# Designing a minibinder against a hemerythrin family protein

The target was a hemerythrin family protein from Campylobacterales.

Target sequence: MKLLQWKDAYSMGEIEIDKQHKGLFDLSNEIYKLVEAGVDDNEHFRELFMALNDYSIEHFIYEEMYIQEEGFPGLEEHIGQHLKFNDKLKELCVGIDKETHIKDIGEFVATWLVEHVINEDMKYKKFIETKK

Starting binder: LRRFFERLFERLAPYYRRQFDGIDDDIFDRLVAEMFREAASAAAGATSRRELFRALRKVFRRYFRRFRRLLQ

The two are predicted to dock like this:
């Protein structure tokens, strides 16, 4: 697992989107810090992953509405990526019984968040900037 | 603002159906209808899309917890 640091390069140029991305980073980092502190409470980790999942759905709905209103042609593919994230997280959380499994789930989340922002969200940022 | 509210629920439905696919369809439909009514009430005073989304967040979180309890 890796502590996520926000970088200016991750900005989508939209205040609420950036706030929500930072909120997801903060939730991932909270889980990371508890794992590093040796916390051994599977029910607490399940609650944290569920909170992250729920917050991500709120964010995805907001983001999808935003990029739809901007006319982003990749909307359907982007929605599919969001749905797959929540499906995978749900699948991974079914078996939360071991510290090692928790670390794997946390690594999936942290990796996905950064790569989705820099690879996939950046596509709609570029579209919106060139549409001007 | 009514159109934005309706689209928001259209966007939400795929996530809820996939997350809560173990819930009985009749129960799911009743809870979604109940959530829609509470969300509409909570949104009544909103004057912007951002304000509307913020007003709805608490309703969404409450119902998300209700749906999860039904799966357990």
């Amino acid at each position: 697992m890796k502590l996520l640091q926000w970088k200016d390069a991750y900005s989508m140029g939209e205040i609420e989107i950036d706030k929500q991305h930072k909120g997801l980073f903060d939730l991932s980092n909270e889980i990371y810090k508890l794992v590093e502190a040796g916390v051994d409470d599977n029910e607490h980790f399940r609650e944290l992953f569920m909170a992250l999942n729920d917050y991500s759905i709120e964010h995805f709905i907001y983001e999808e509405m935003y990029i739809q209103e901007e006319g982003f042609p990749g909307l359907e593919e982007h929605i599919g990526q969001h749905l797959k994230f929540n499906d995978k997280l749900k699948e991974l959380c079914v078996g939360i019984d071991k510290e090692t499994h928790i670390k794997d789930i946390g690594e999936f989340v942290a990796t996905w968040l950064v790569e989705h922002v820099i690879n996939e969200d950046m596509k709609y940022k570029k579209f919106i900037e060139t549409k001007k | 603002l009514r159109r934005f509210f309706e689209r928001l629920f259209e966007r939400l439905a795929p996530y809820y159906r996939r997350q809560f696919d173990g819930i009985d369809d009749d129960i799911f439909d009743r809870l979604v209808a109940e959530m829609f009514r509470e969300a509409a009430s909570a949104a009544a005073g909103a004057t912007s899309r951002r304000e509307l989304f913020r007003a709805l967040r608490k309703v969404f979180r409450r119902y998300f917890r209700r749906f999860r309890r039904l799966l357990q």

All structures and outcomes here are computational predictions of the interface, untested by experiment.

## Round 1: R11→N, Y15→V

In the binder's first helix, R11 touched target I61, E64 and Q68, while Y15 lay against target I57, F60, I61 and L83, among others, and hydrogen-bonded to E64. Replacing both brought a large predicted loss, so the starting design remained the template, the best design so far. No reliable pose emerged, perhaps because the shorter side chains could not reach these partners.

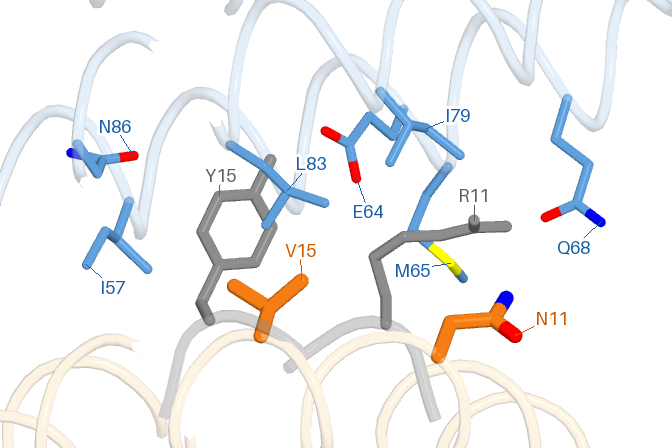
Y15→V and R11→N laid onto the template's pose near target I57, E64 and L83, with old side chains gray, new ones orange and target residues blue. Each close-up shows one of several predicted models, with close polar atoms joined by dashes; the text goes by what most predictions agree on, which may be fewer bonds.

## Round 2: R11→M, F53→Y

R11 formed a salt bridge with target E64, and F53, in the third helix, rested on target E58 and Y62. The variant was expected to reduce affinity. M11 touched only target I79, while Y53 met target Q20 and Y62. Losing the charge pair may have contributed.

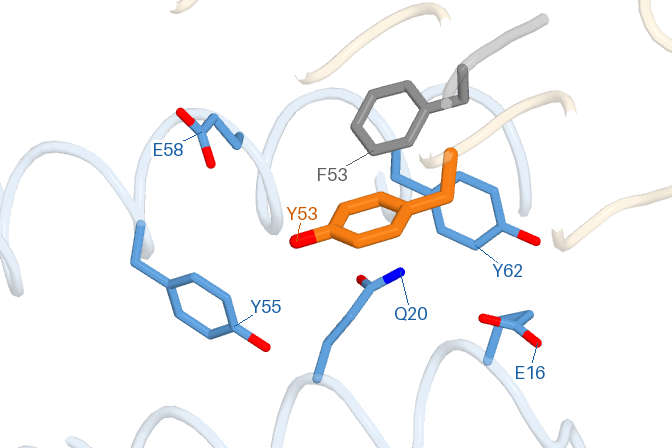
F53→Y near target Q20, E58 and Y62.

## Round 3: R18→Y, R68→M

First-helix R18 touched target L83, D87 and K90, and third-helix R68 paired with target D54. A large predicted loss followed, and the binder could not be placed confidently. Neither neutral replacement could form a salt bridge with an aspartate, a plausible cause.

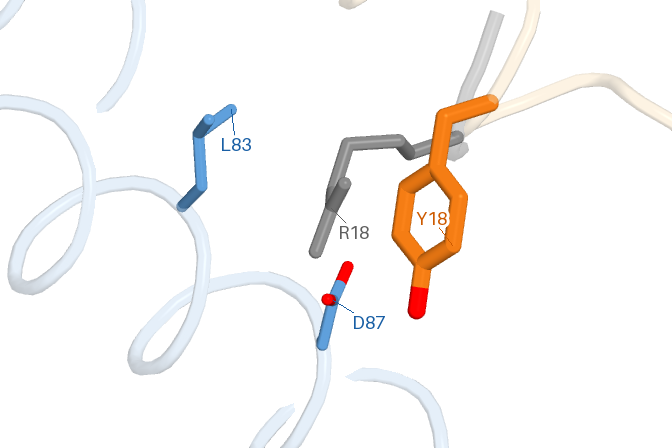
R18→Y laid onto the template's pose near target L83 and D87.

## Round 4: F4→Y, R49→K, F64→R

First-helix F4 touched target M65. In the third helix, R49 paired with target E69, and F64 lay on target D54 and I57. The predicted gain was large, and this became the template. Y4 added contact with E69, K49 kept its salt bridge, and R64 bridged D54 and E58, while binder R61 lost E58. Arginine probably suited this acidic patch better than phenylalanine, although no substitution was tested alone.

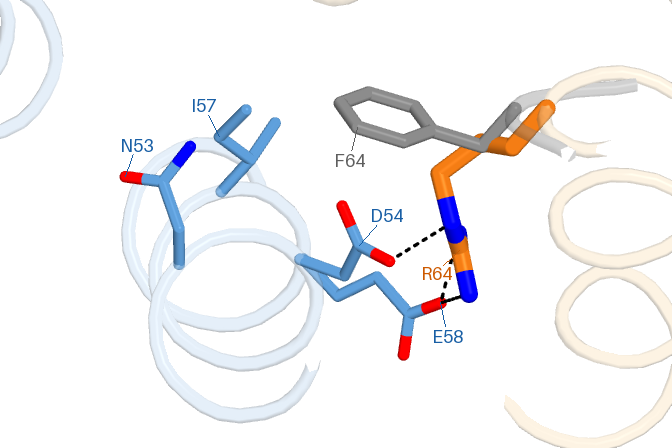
F64→R near target D54, I57 and E58.

## Round 5: R7→L, R11→K, R18→M

First-helix R7 touched target M65, while R11 and R18 paired with target E64 and D87. Affinity was expected to fall sharply. L7 kept M65, but both salt bridges disappeared. Even K11 failed to form one, suggesting that arginine's reach and shape mattered alongside its charge.

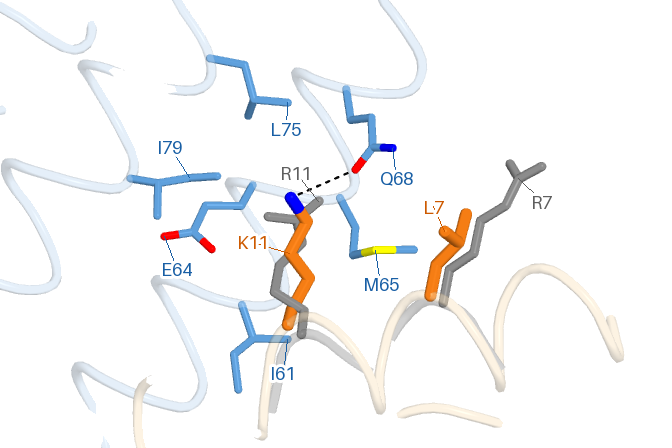
R11→K and R7→L near target E64, M65 and Q68.

## Round 6: Q19→M, R57→W

First-helix Q19 hydrogen-bonded to target N53 and touched I57 and K90, and third-helix R57 paired with target E58. The result was a large predicted loss with no dependable pose. Putting hydrophobic side chains beside polar partners may have been responsible.

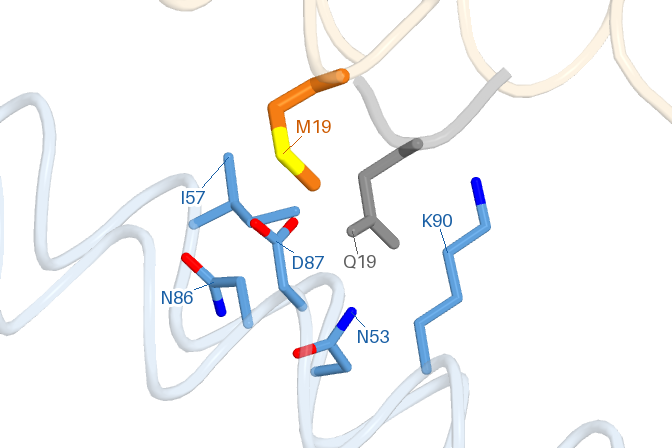
Q19→M near target N53, I57 and K90.

## Round 7: Y4→V, R11→W, F60→Y

Y4 touched target M65 and E69, R11 paired with target E64, and the binder's third-helix F60 only grazed target E58 and I61. Predicted affinity dropped steeply. V4 kept only M65, and Y60 made no lasting contact. W11 spread across target E64, M65, Q68 and I79, but packing apparently could not replace arginine's polar bonds.

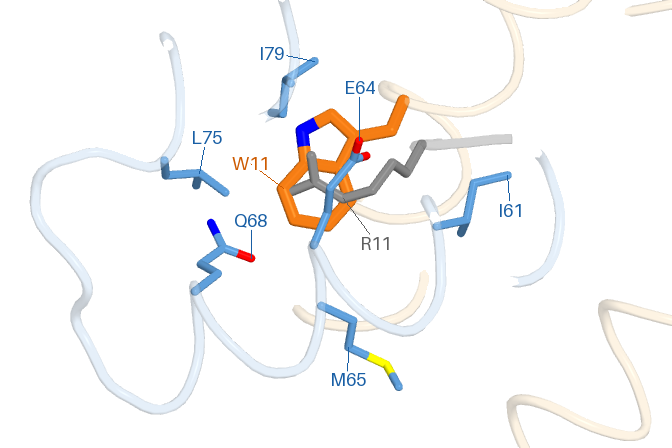
R11→W near target E64, M65, Q68 and I79.

## Round 8: L8→A, P14→L, R50→K

In the first helix, L8 touched target I61 and P14 had no steady partner, while third-helix R50 brushed target E16. These substitutions were expected to enhance affinity and were carried forward. A8 met target M65, L14 reached target L83, K50 stayed free, and binder R61 regained E58. Replacing proline may have steadied the helix while adding hydrophobic contact.

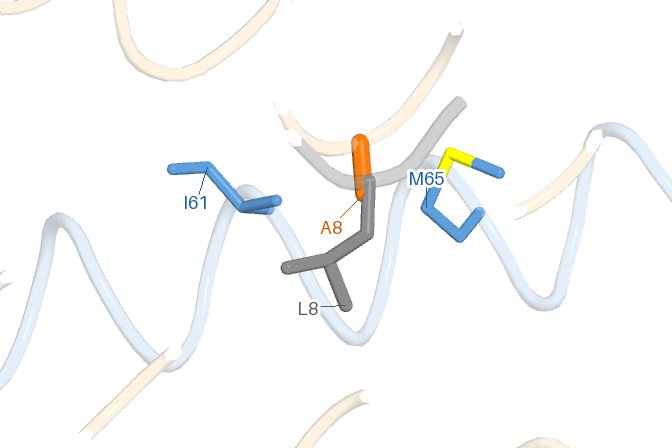
L8→A near target I61 and M65.

## Round 9: R7→W, R18→I

R7 rested on target M65, and R18 touched target L83, D87 and K90. The pair produced a large predicted loss. I18 touched only D87, without a salt bridge. W7 reached target E64, M65 and Q68, possibly crowding binder R11, which lost its hydrogen bond to Q68.

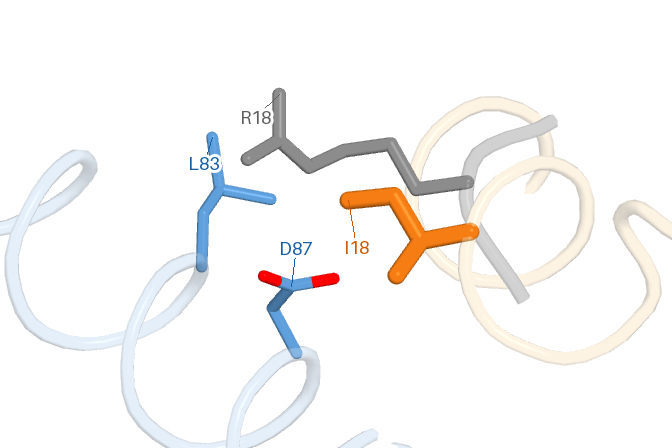
R18→I near target L83 and D87.

## Round 10: R7→V, L12→V, Y15→M

R7 touched target M65, first-helix L12 touched target I61, and Y15 covered a broad, mostly hydrophobic patch. The predicted loss was large. Both valines kept the old partners, but M15 lost target F60, I61, H82 and the hydrogen bond to E64. Methionine probably could not substitute for a ring with a polar tip.

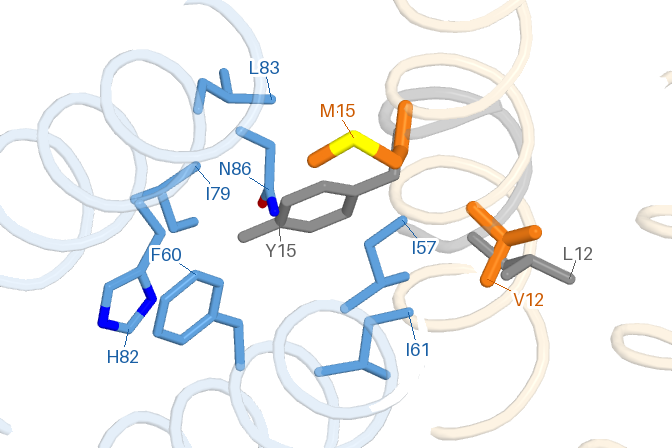
Y15→M and L12→V near target I57, F60, I61 and H82.

## Round 11: R7→G, L12→M

R7 lay against target M65, and L12 against target I61. A predicted gain made this the new template. G7 scarcely touched M65, whereas M12 spanned target I57 and I61. The flexible methionine may have filled this hydrophobic surface better, though the contribution of glycine could not be separated.

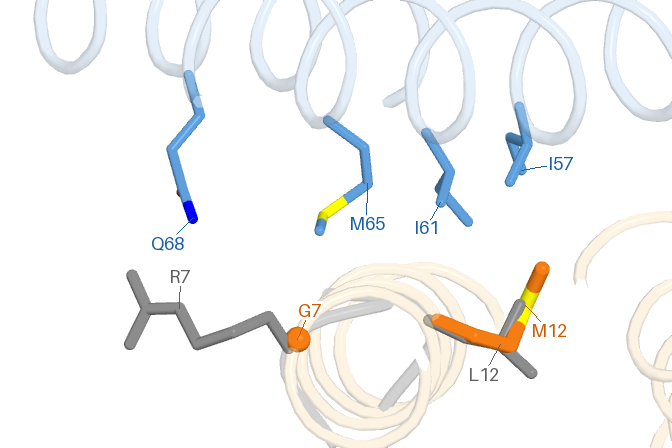
L12→M and R7→G near target I57, I61 and M65.

## Round 12: L14→I, R18→Q, R61→L

L14 touched target L83, while R18 and third-helix R61 paired with target D87 and E58. The variant was expected to reduce affinity greatly, and its pose was uncertain. Removing two positive charges from an acidic face was a likely reason.

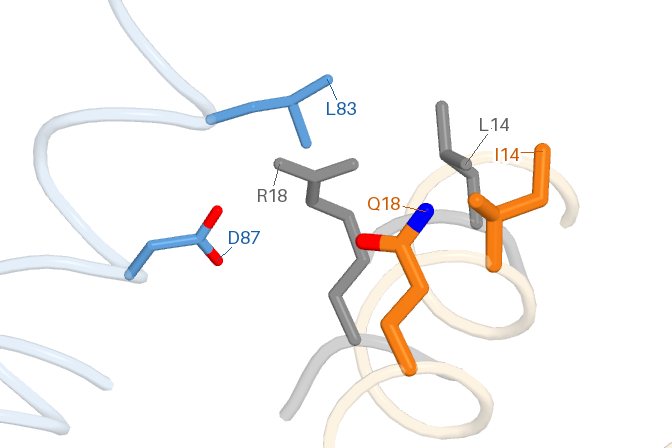
R18→Q and L14→I laid onto the template's pose near target L83 and D87.

## Round 13: R11→M, L14→W, F53→N

R11 bonded to target E64 and Q68, L14 touched target L83, and F53 now lay on target I61 and Y62. This was a predicted loss. M11 preserved the packing but neither polar bond, W14 kept L83, and N53 of the binder touched only Y62. Both the missing bonds and the missing ring could have mattered.

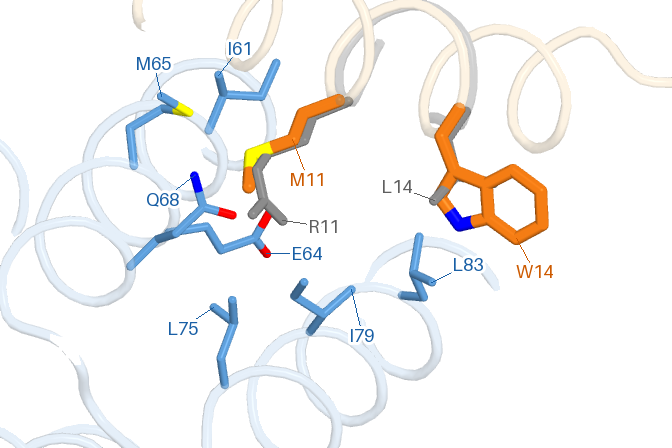
R11→M and L14→W near target E64, Q68 and L83.

## Round 14: G7→L, R18→Y, R68→P

G7 grazed target M65, R18 paired with target D87, and R68 touched target M50 and paired with D54. A large predicted loss resulted. L7 packed against M65, Y18 touched only target L83, and P68 had no stable partner. Two salt bridges were gone, and proline may also have disturbed the third helix.

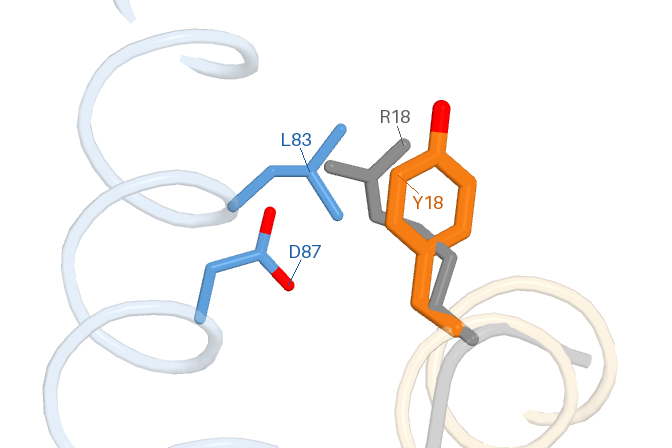
R18→Y near target L83 and D87.

## Round 15: R11→M, Y15→E

R11 and Y15 both bonded to target E64 and packed on target I61. Replacing them was expected to reduce affinity substantially. M11 again kept only its packing, and E15 touched just target I57. A carboxylate probably suited neither the hydrophobic patch nor the nearby E64.

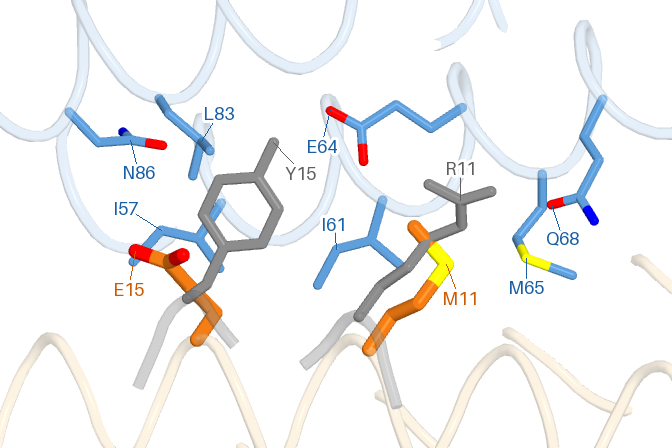
Y15→E and R11→M near target I57, I61 and E64.

## Round 16: K49→D, K50→R, R64→M

K49 paired with target E69, K50 skimmed target Y62, and R64 bridged target D54 and E58. The predicted loss was large. The binder shifted, D49 and R50 made no steady contact, and M64 merely rested on E58. The lost charge pairs had probably helped position the third helix.

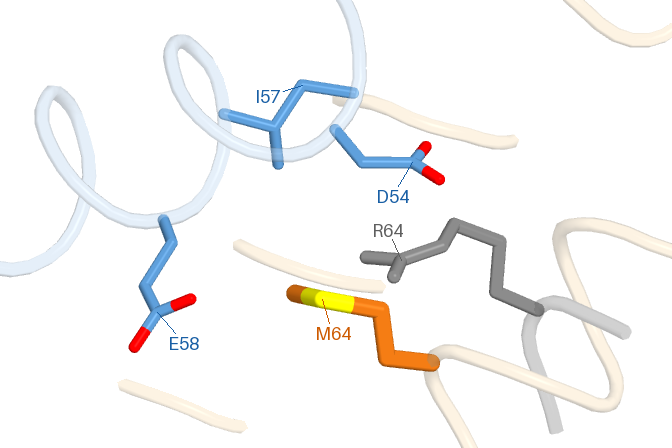
R64→M near target D54, I57 and E58.

## Round 17: Y4→F, Y15→R, R64→K

Y4 touched target M65, Y15 covered the patch around target I61, and R64 bridged target D54 and E58. Affinity was expected to decline. F4 added target Y62, but K64 kept only D54. R15 lost target F60 and I61 yet formed a salt bridge with E64, which may explain a milder loss than with other replacements of Y15.

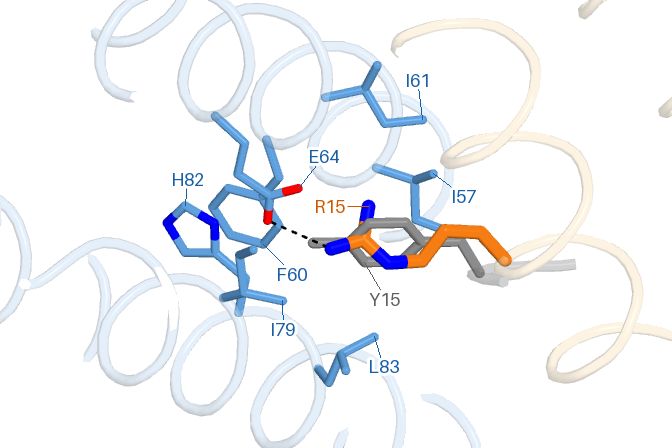
Y15→R near target I57, I61, E64 and L83.

## Round 18: R11→V, R18→F, R61→F

These arginines paired with target E64, D87 and E58, respectively. Their replacement gave a large predicted loss and no trustworthy pose, consistent with a need for positive charge along this surface.

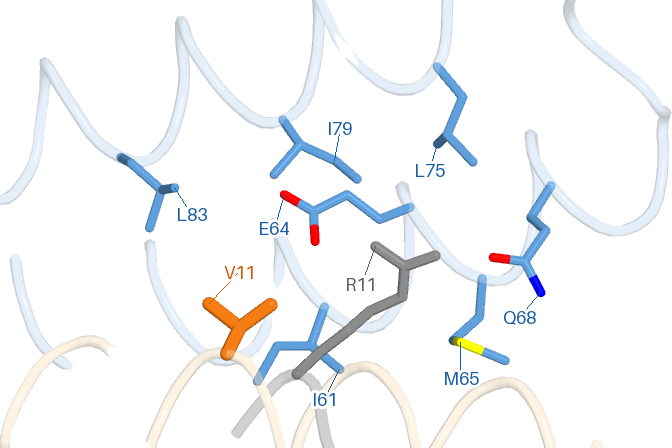
R11→V laid onto the template's pose near target I61, E64 and Q68.

## Round 19: Q19→Y, R61→E, R68→N

Q19 touched target N53, I57 and K90, while R61 and R68 paired with target E58 and D54. Predicted affinity fell markedly. Y19 kept only K90, and binder E61 and N68 had no steady partners. Binder R64 also lost E58, perhaps because the new glutamate competed for its charge.

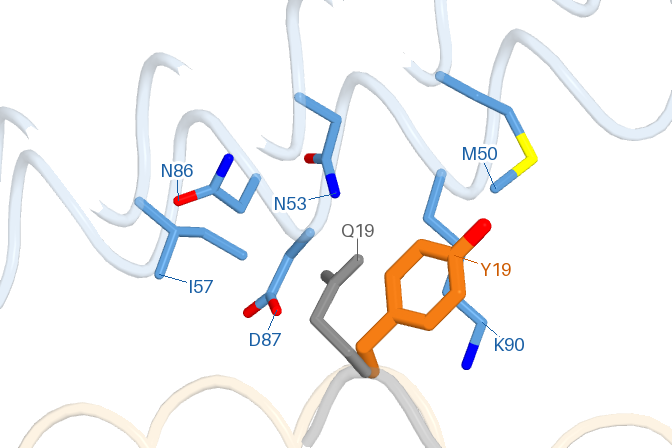
Q19→Y near target N53, I57 and K90.

## The resulting design

The best design came from round 11 and carried the substitutions of rounds 4, 8 and 11. It showed a large predicted gain over the start, with a confidently modelled interface.

Final binder: LRRYFEGAFERMALYYRRQFDGIDDDIFDRLVAEMFREAASAAAGATSKKELFRALRKVFRRYRRRFRRLLQ

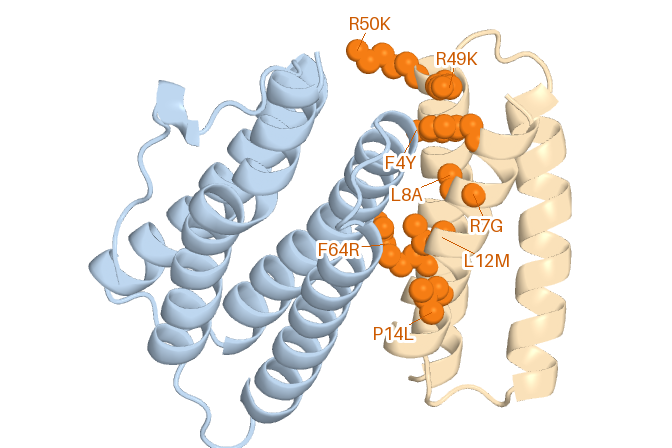
The final complex, with the target pale blue, the binder pale orange and side chains differing from the start shown as orange spheres.

## What the predictions favored

Because substitutions always came in groups, each preference is an inference. The predictions favored hydrophobic packing surrounded by positive charges. On the binder's first helix, Y15 offered a ring to target I57, F60, I61 and L83 and a hydroxyl to E64. Binder M12 and L14 extended that packing, while Y4 and A8 covered target M65. Arginines at binder positions 11 and 18 paired with target E64 and D87, and every variant replacing either was a predicted loss. Polar Q19 suited target N53, and the loop residue D21 paired with target K90.

On the third helix, the predictions favored F53 against target I61 and Y62, a positive side chain at position 49 for target E69, and arginines at 57, 61, 64 and 68 beside target D54 and E58. They argued against trading these charges for neutral or acidic residues, removing the ring at position 15, or placing a hydrophobic side chain at position 7, where glycine sufficed.